Researcher: The target is a clan AA aspartic protease, with this sequence: MLTLKVYSPSGDKNIVLTFKVDTGFAGGIILPYDIYAKLELTIAEEPYPLIGRFATGSAIKLYRAYTKVELEERAVFHVYAYSSPYIAKKLIGREFLNKLKLLLNGPQKTLEILNNFAKNNNT

The starting antibody Fv, numbered sequentially along each chain, is: VH: EVQLVQSGAEVKKPGASVKVSCKASGYNFLIYLIHWVRQAPGQGLEWIGYIWPRHGETTYRRKFQGRVTMTADTSTSTVYMELSSLRSEDTAVYYCARNSSGDEYYDFFEYWGQGTLVTVSS VL: DVQVTQSPSSLSASVGDRVTITCRSSQSNDDFLGDNGFSWYLHKPGKAPQLLIYEDSKRASGVPDRFSGSGSGTDFTLTISSLQPEDFATYYCQQLHDMQPTFGQGTKVEIK

Structure prediction before any mutation:
């Protein structure tokens, strides 16, 4: 579990939320749609949905907006936030984790820091 | 308060079409889905599909694909469901329902329209 | 296609009885987006369905505590601990899987 501050496109609104790390998700973050709308991310939203697929072959439409997030008031990232009207989860995906890895710069040290974040999220 | 108000009962002949309306109030029309569910006499609830009013995007149960069309008019906060090529087995009460958010944001239906009886008879 | 099977199709009971209704899904409620769960509805003729239970076991607002939901994986149960006169109705479970709701076929609870 990681706590992030997520910003509106103008930067004048923010919400602090706790996210689960899910390495099965390739994107940046997933937000519940009511939060996505309250942050006005719909204004910065890309015009066409992305199509995700479940293992059953069923498809889901997701919209996304590029947004600023802040980890522990120390590190700022720009990642896509994804949502649709029936999304209930707060998730962090590989796009975010990869940017955290690049920011920290260094294969061995990056691995230790990610392991420390994983230990903090195991509860 | 969230309300969904549907149009009145309809009587149709086989082969015709019917268009049922669902006017929403008391919430932000653009950020929730509207689903349609029907119940034929002596049968259970049957999901038909949904529309996302913000984008006009729809998903229909396979059984109804090609016969159902859902549209939204954002200026009146109204959703329409049109079912074509009507048959006697389409006789049912048709409900609109808005999806809800729970503590885990599960998608379930707390808010329903009053229902619209559609009768298909020759 | 997800199949949701309720059991029993109907039952007869008296006021004060404990009633148990089960649903079984052909597929588990697990997906990576987390917008899954079982809900339970009460439906009387001439009225809209009424939500009783959402997110497997949470009671909707105004629903008496005699109604409880439980279960996991593919098997879910609605229990009415002491049946009241207003509880004679048809009950439906609903699974949301891959963003599509599927209703069980219903269980009619009748006066014995």
């Amino acid at each position: 579990m990681l706590t992030l501050k997520v910003y509106s496109p103008s930067g004048d609104k923010n919400i602090v939320l706790t996210f689960k790390v899910d390495t099965g998700f390739a994107g940046g973050i997933i937000l519940p749609y009511d939060i996505y709308a309250k942050l006005e991310l719909t204004i910065a939203e890309e015009p066409y949905p992305l199509i995700g697929r479940f293992a059953t072959g069923s498809a889901i439409k997701l919209y996304r907006a590029y947004t600023k997030v802040e980890l522990e008031e120390r590190a700022v990232f720009h990642v896509y936030a994804y949502s649709s009207p029936y999304i209930a989860k707060k998730l962090i995906g590989r796009e975010f984790l990869n940017k955290l890895k690049l920011l920290l710069n260094g294969p061995q040290k990056t691995l230790e820091i990610l392991n420390n974040f994983a230990k903090n999220n195991n509860t | 308060e969230v309300q969904l108000v549907q149009s009145g009962a309809e009587v149709k002949k086989p082969g015709a079409s019917v268009k049922v309306s669902c006017k929403a109030s008391g919430y932000n029309f653009l950020i929730y889905l509207i689903h349609w569910v029907r119940q034929a006499p002596g049968q259970g609830l049957e999901w038909i599909g949904y529309i996302w009013p913000r984008h006009g995007e729809t998903t229909y149960r396979r059984k109804f694909q090609g016969r159902v069309t859902m549209t939204a008019d954002t200026s009146t906060s109204t959703v329409y469901m049109e079912l074509s090529s009507l048959r006697s087995e389409d006789t049912a009460v048709y409900y609109c329902a808005r999806n809800s958010s729970g503590d885990e944001y599960y998608d379930f239906f707390e808010y329903w329209g009053q229902g619209t009886l559609v009768t298909v008879s020759s | 296609d997800v199949q949701v099977t309720q059991s029993p199709s109907s039952l007869s009971a008296s006021v004060g009885d404990r009633v148990t209704i089960t649903c079984r899904s052909s597929q588990s409620n697990d997906d990576f987006l987390g917008d899954n769960g079982f809900s339970w509805y009460l439906h009387k003729p001439g009225k809209a369905p009424q939500l009783l239970i959402y997110e497997d076991s949470k009671r909707a607002s105004g629903v008496p505590d005699r109604f409880s939901g439980s279960g996991s994986g593919t098997d879910f149960t609605l229990t009415i601990s002491s049946l009241q006169p207003e509880d004679f109705a048809t009950y439906y479970c609903q699974q949301l899987h891959d963003m599509q709701p599927t209703f069980g076929q219903g269980t009619k609870v009748e006066i014995k």

Modeller: All structures and outcomes here are model-based predictions, and none has been tested experimentally.

Researcher: The first round combines heavy L33D, heavy R54Y and light D35R. How does this variant bind compared with the start?

Modeller: It is predicted to bind more weakly, so the start remains the running best. There, heavy Leu33 rests against target Pro85 and Tyr86, while heavy Arg54 hydrogen-bonds to the target's Thr42 backbone and forms a salt bridge with its Glu45. The variant cannot be placed reliably, but charging a hydrophobic contact and removing an ion pair are plausible costs.

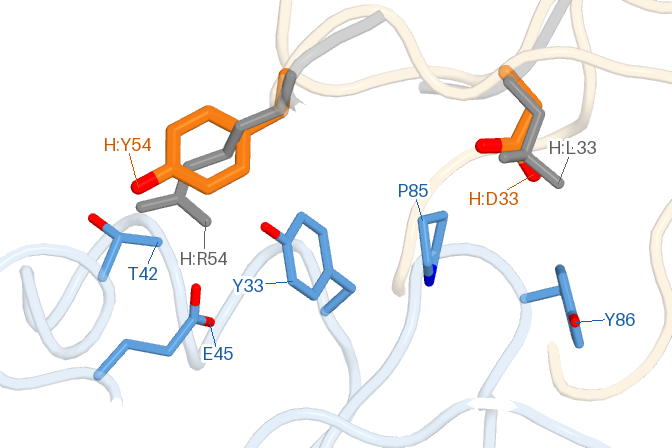
Heavy R54Y and L33D are laid onto the earlier pose near target Glu45, Pro85 and Tyr86, with old side chains gray, new ones orange and target residues blue. Here and below, any dashes link polar atoms that lie close in one sampled model; some don't hold up in repeat predictions, and the text doesn't count them.

Researcher: Do heavy N99P, heavy Y105S and light D35N compromise binding?

Modeller: Yes, predicted binding weakens, and they are dropped. Heavy Asn99 hydrogen-bonds to the backbone of target Pro85, which a proline side chain cannot do, whereas the other two original residues only graze the target. That bond may matter, though the variant's position is uncertain.

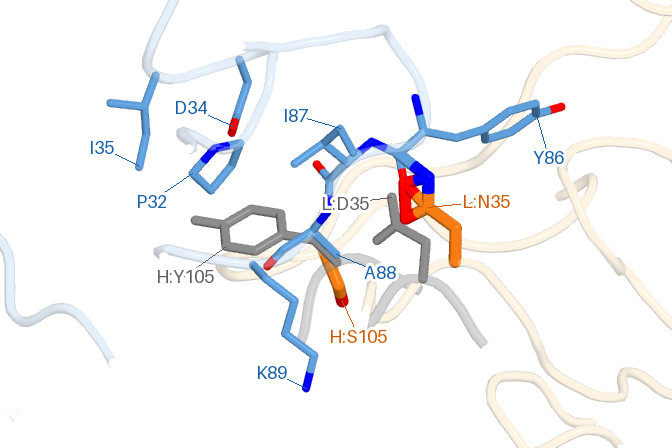
Light D35N and heavy Y105S are shown near target Ala88 and Lys89.

Researcher: Should I prioritize heavy S101L with light M99L?

Modeller: Yes, predicted binding rises, making this the running best. Heavy Ser101 has no stable contact, but leucine there reaches target Asp34 and Ala88. Light Leu99 keeps methionine's hydrophobic partners, target Phe54, Ile60 and Tyr86. The added packing may explain the gain, although neither substitution is tried alone.

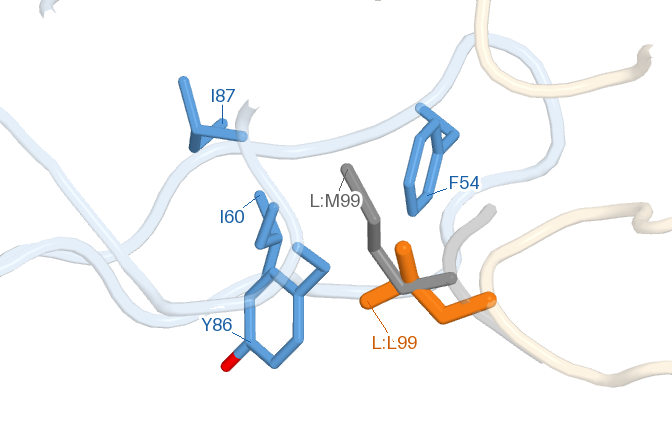
Light M99L is shown with target Phe54, Ile60 and Tyr86.

Researcher: After heavy W52F, heavy E57D and light D31N, does binding go down?

Modeller: No, it is predicted to go up, and all three carry forward. Heavy Phe52 gives up target Ser84 but still meets Tyr33, Tyr63 and Pro85. Heavy Asp57 keeps the hydrogen bond to target Tyr63 and adds a salt bridge to Lys61, perhaps because the shorter acid positions its charge better. Light Asn31 settles against target Phe54, which aspartate only brushes in the preceding design.

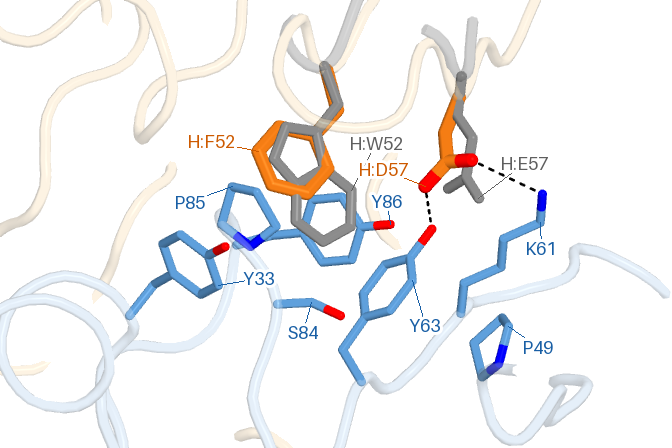
Heavy W52F and E57D are shown with target Tyr33, Lys61, Tyr63 and Pro85.

Researcher: Describe how the variant with heavy E104T, light N29S and light G34V binds.

Modeller: It is modelled to bind more tightly and becomes the running best. The substituted residues explain little, having marginal contacts at most, before and after. The benefit may be indirect: heavy Tyr106 gains a hydrogen bond to target Asp34, and target Lys89 gains a hydrogen bond with the light Phe32 backbone and contact with light Asp35. Light Leu33, however, leaves target Ile87.

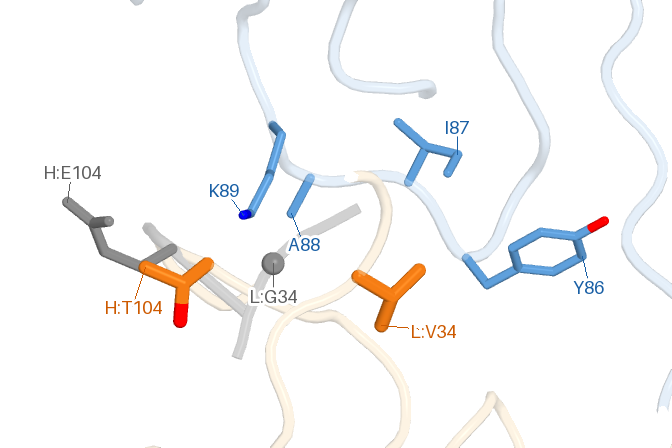
Light G34V and heavy E104T are shown beside target Tyr86, Ile87, Ala88 and Lys89.

Researcher: Do heavy I31P, heavy D57F and light L33E compromise binding?

Modeller: Yes, severely in the prediction, so the running best stands. Heavy Ile31 lies against target Tyr33 and Ala37, heavy Asp57 pairs with target Lys61, and light Leu33 sits among target Ile30, Ile60 and Leu62. No dependable pose emerges, but phenylalanine cannot keep the salt bridge, and glutamate probably suits that hydrophobic patch poorly.

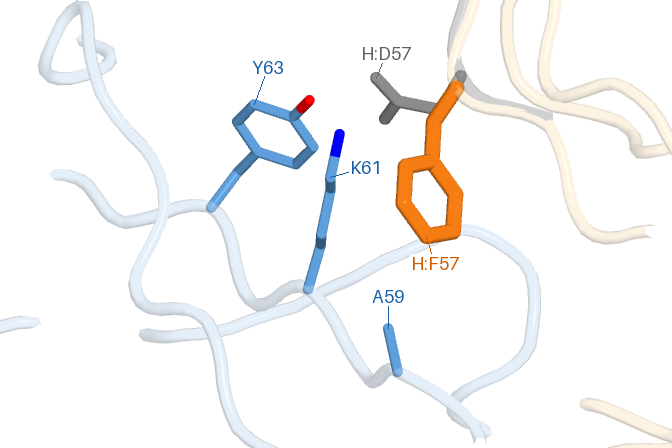
Heavy D57F is laid onto the earlier pose near target Lys61 and Tyr63.

Researcher: Should I prioritize heavy Y50V, heavy D103Y and light D98Y?

Modeller: No, set them aside; predicted binding falls sharply. Light Tyr98 contacts target Phe54 and Thr56 but lacks aspartate's hydrogen bond to the latter. Heavy Tyr106 also loses its bond to target Asp34, and light Asp35 its packing against target Lys89. Both substituted heavy positions have little contact either way, so lost hydrogen bonds may contribute without fully explaining so large a fall.

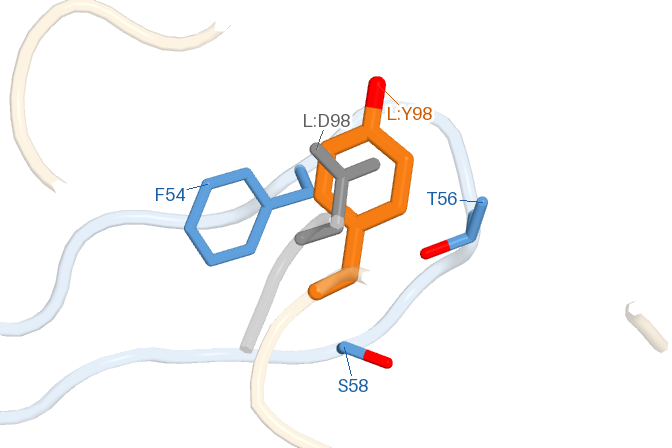
Light D98Y is shown with target Phe54, Thr56 and Ser58.

Researcher: With heavy N99A and light F32P, does binding go down?

Modeller: Yes, it is expected to, and neither is kept. Heavy Ala99 loses the bond to the target's Pro85 backbone. Light Pro32 retains the backbone bond to target Lys89 but loses the aromatic contact with Phe25. Heavy Tyr106 also disengages from target Asp34 and Ala88. Any of these losses could contribute.

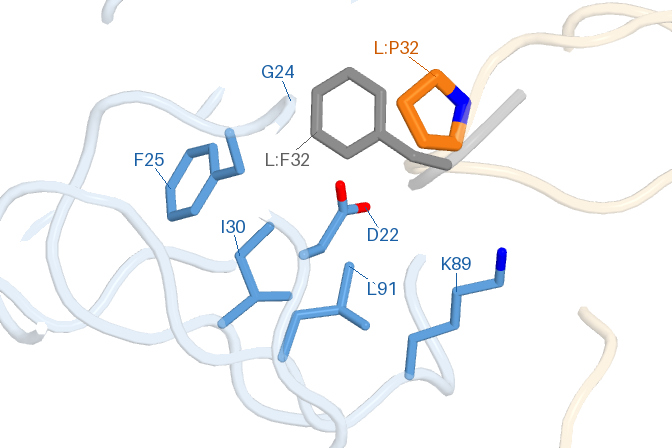
Light F32P is shown with target Phe25, Ile30 and Lys89.

Researcher: How does the variant with heavy L33F, light L33W and light D98N compare with the running best?

Modeller: It is predicted to bind far more weakly and goes no further. Heavy Leu33 fits against target Pro85 and Tyr86, light Leu33 against target Ile30, Ile60 and Leu62, and light Asp98 hydrogen-bonds to target Thr56. The variant's placement is too uncertain to show new contacts, but bulky rings may crowd the sites that leucine fills.

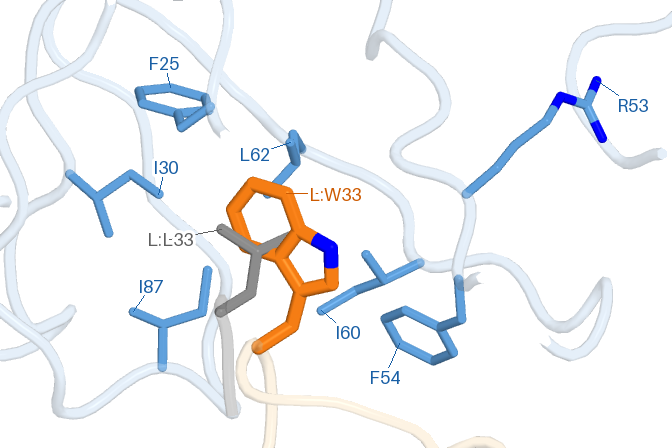
Light L33W is shown near target Ile30, Phe54, Ile60 and Leu62.

Researcher: Do light F32Y and light D35N compromise binding?

Modeller: Yes, the variant is predicted to bind more weakly and is discarded. Light Tyr32 loses both the contact with target Phe25 and the backbone bond to Lys89, while neutral light Asn35 cannot keep aspartate's salt bridge to that lysine. Heavy Tyr106 again lets go of target Asp34 and Ala88. The added hydroxyl may suit this nonpolar spot poorly, but the missing charge could matter as much.

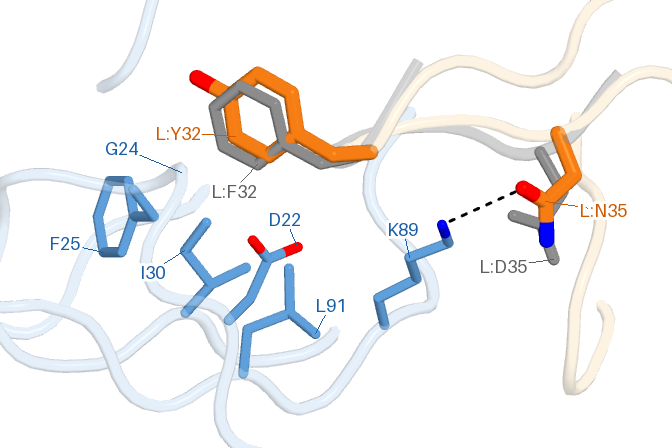
Light F32Y and D35N are shown with target Asp22, Phe25, Lys89 and Leu91.

Researcher: Should I prioritize heavy F52M, heavy L101T and light L99E?

Modeller: No, leave them out; computed binding falls steeply. They replace the heavy Phe52 ring beside target Tyr33, Tyr63 and Pro85, shorten the side chain that reaches target Asp34, and put a charge where light Leu99 meets target Phe54, Ile60 and Tyr86. Burying an acid there is probably costly, though without a trustworthy pose that remains an inference.

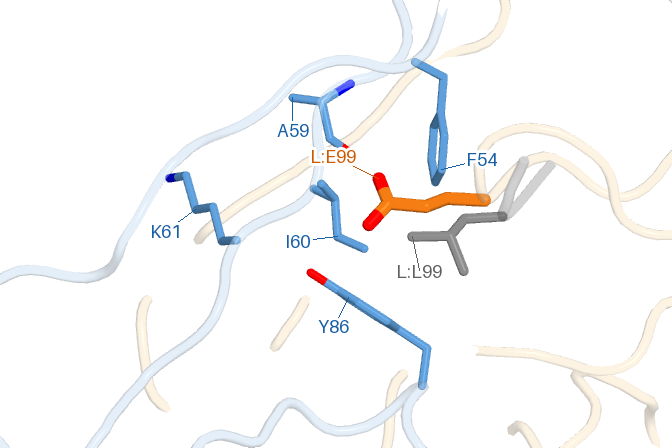
Light L99E is laid onto the earlier pose near target Phe54, Ile60 and Tyr86.

Researcher: After heavy I31V and heavy G102E, does binding go down?

Modeller: Yes, modelled binding declines, and the running best is unchanged. The smaller heavy Val31 keeps target Tyr33 but trades Ala37 for Asp34. Heavy Glu102 finds no lasting partner where glycine skims target Ala88. Light Phe32 gains target Leu91, while light Asp35 stops packing against target Lys89. These mixed shifts offer no clear explanation.

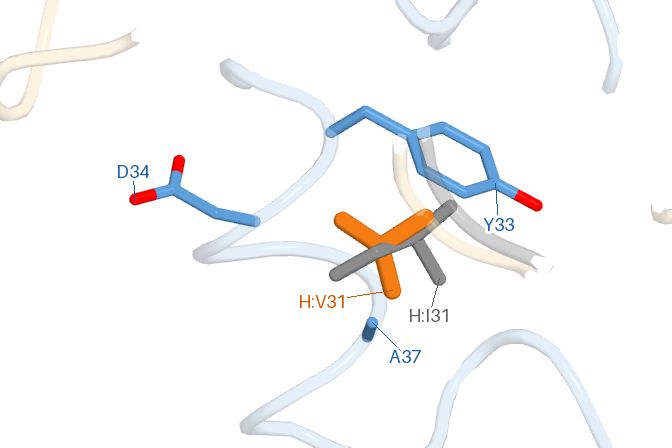
Heavy I31V is shown with target Tyr33, Asp34 and Ala37.

Researcher: Describe how the variant with light F32W, light D56Y and light H97Y binds.

Modeller: It is predicted to bind more tightly and takes over as the running best. Light Trp32 keeps target Phe25 and the backbone bond to Lys89, and its larger ring system also reaches Ile30 and Leu91. Light Tyr97 rests on target Thr56, which histidine hardly reaches, while light position 56 makes no stable contact either way. Light Leu33 regains target Ile87, and light Asp98 adds a backbone bond to target Ser58, though light Asp35 loses its packing against target Lys89. Fuller hydrophobic coverage plausibly helps, but the round does not isolate tryptophan's share.

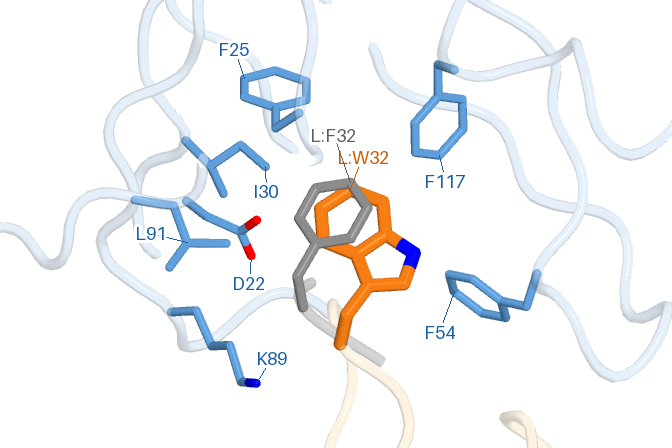
Light F32W is shown with target Phe25, Ile30, Lys89 and Leu91.

Researcher: Do heavy Y105S, heavy F108Y and light W32P compromise binding?

Modeller: Yes, expected binding weakens, so they are dropped. Light Pro32 holds the backbone bond to target Lys89 but gives up all of tryptophan's packing. The two heavy positions hardly engage the target before or after. Contacts with target Tyr86, Ile87 and Ser58 are lost elsewhere. As with the earlier proline here, the missing ring is a likely contributor.

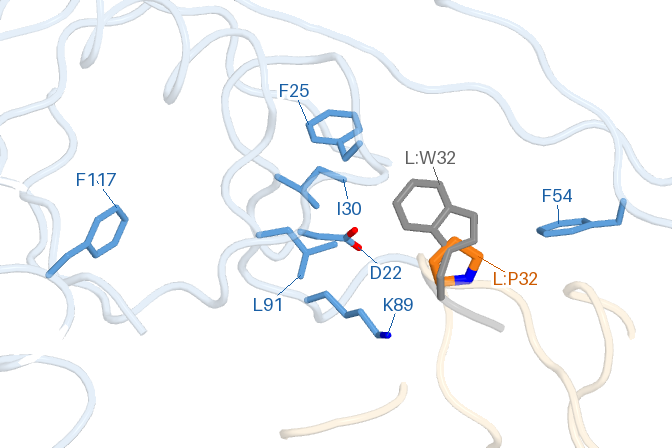
Light W32P is shown with target Phe25, Ile30, Lys89 and Leu91.

Researcher: Should I prioritize heavy L101S, light N31D and light W32F?

Modeller: No, predicted binding falls, and these reversions are not kept. Heavy Ser101 loses leucine's contact with target Asp34, and light Phe32 meets target Asp22 instead of Phe25, Ile30 and Leu91. Heavy Asn99 also loses its bond to target Pro85. Light Asp31 stays on target Phe54 and adds a backbone bond to Lys89, apparently too little to compensate.

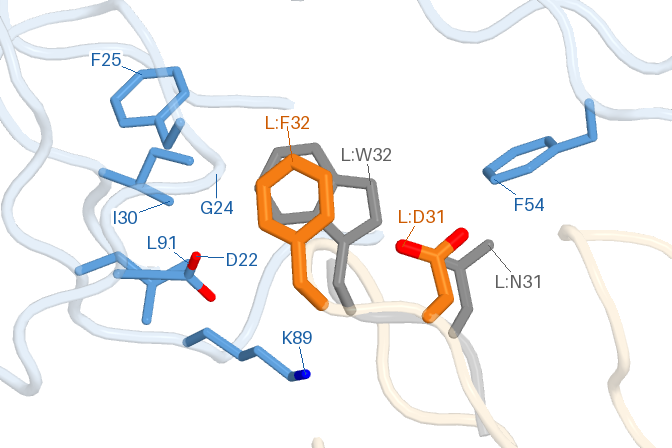
Light W32F and N31D are shown with target Asp22, Phe25, Phe54 and Lys89.

Researcher: Which design is best overall?

Modeller: The one from round thirteen, predicted to bind far better than the start. It carries heavy W52F, E57D, S101L and E104T, with light N29S, D31N, F32W, G34V, D56Y, H97Y and M99L. Its sequence is: VH: EVQLVQSGAEVKKPGASVKVSCKASGYNFLIYLIHWVRQAPGQGLEWIGYIFPRHGDTTYRRKFQGRVTMTADTSTSTVYMELSSLRSEDTAVYYCARNSLGDTYYDFFEYWGQGTLVTVSS VL: DVQVTQSPSSLSASVGDRVTITCRSSQSSDNWLVDNGFSWYLHKPGKAPQLLIYEYSKRASGVPDRFSGSGSGTDFTLTISSLQPEDFATYYCQQLYDLQPTFGQGTKVEIK

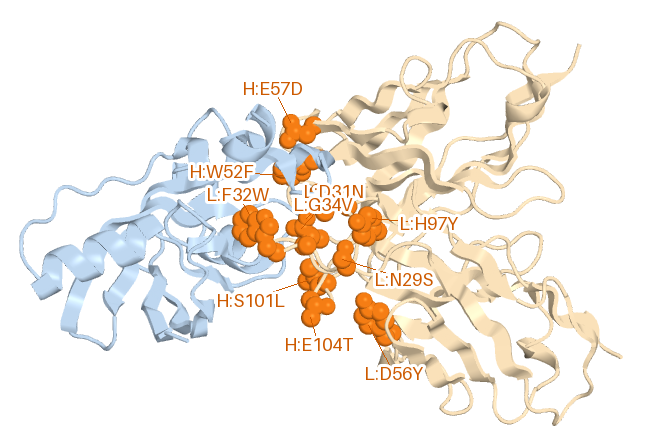
The final complex has the target in pale blue and the binder in pale orange, with side chains that differ from the start as orange spheres.

Researcher: What does this target want from a binder?

Modeller: The predictions favor well-fitted hydrophobic side chains. Light Trp32 covers target Phe25, Ile30 and Leu91; light Leu33 meets target Ile30, Leu62 and Ile87; and light Leu99 meets target Phe54, Ile60 and Tyr86. Heavy Ile31, Leu33 and Phe52 together cover target Tyr33, Tyr63, Pro85 and Tyr86, and heavy Leu101 reaches target Asp34.

They also favor matched charges: heavy Arg54 with target Glu45, heavy Asp57 with target Lys61, and light Asp35 with target Lys89. Heavy Asn99 and Tyr106 supply hydrogen bonds to the target's Pro85 backbone and Asp34, and light Asp98 sits by target Thr56 and Ser58.

They disfavor acids at heavy 33, light 33 and light 99, bulky rings at either position 33 or at light 98, proline or tyrosine at light 32, and breaking those polar pairs. Because every round combines substitutions, each single-position preference remains an inference.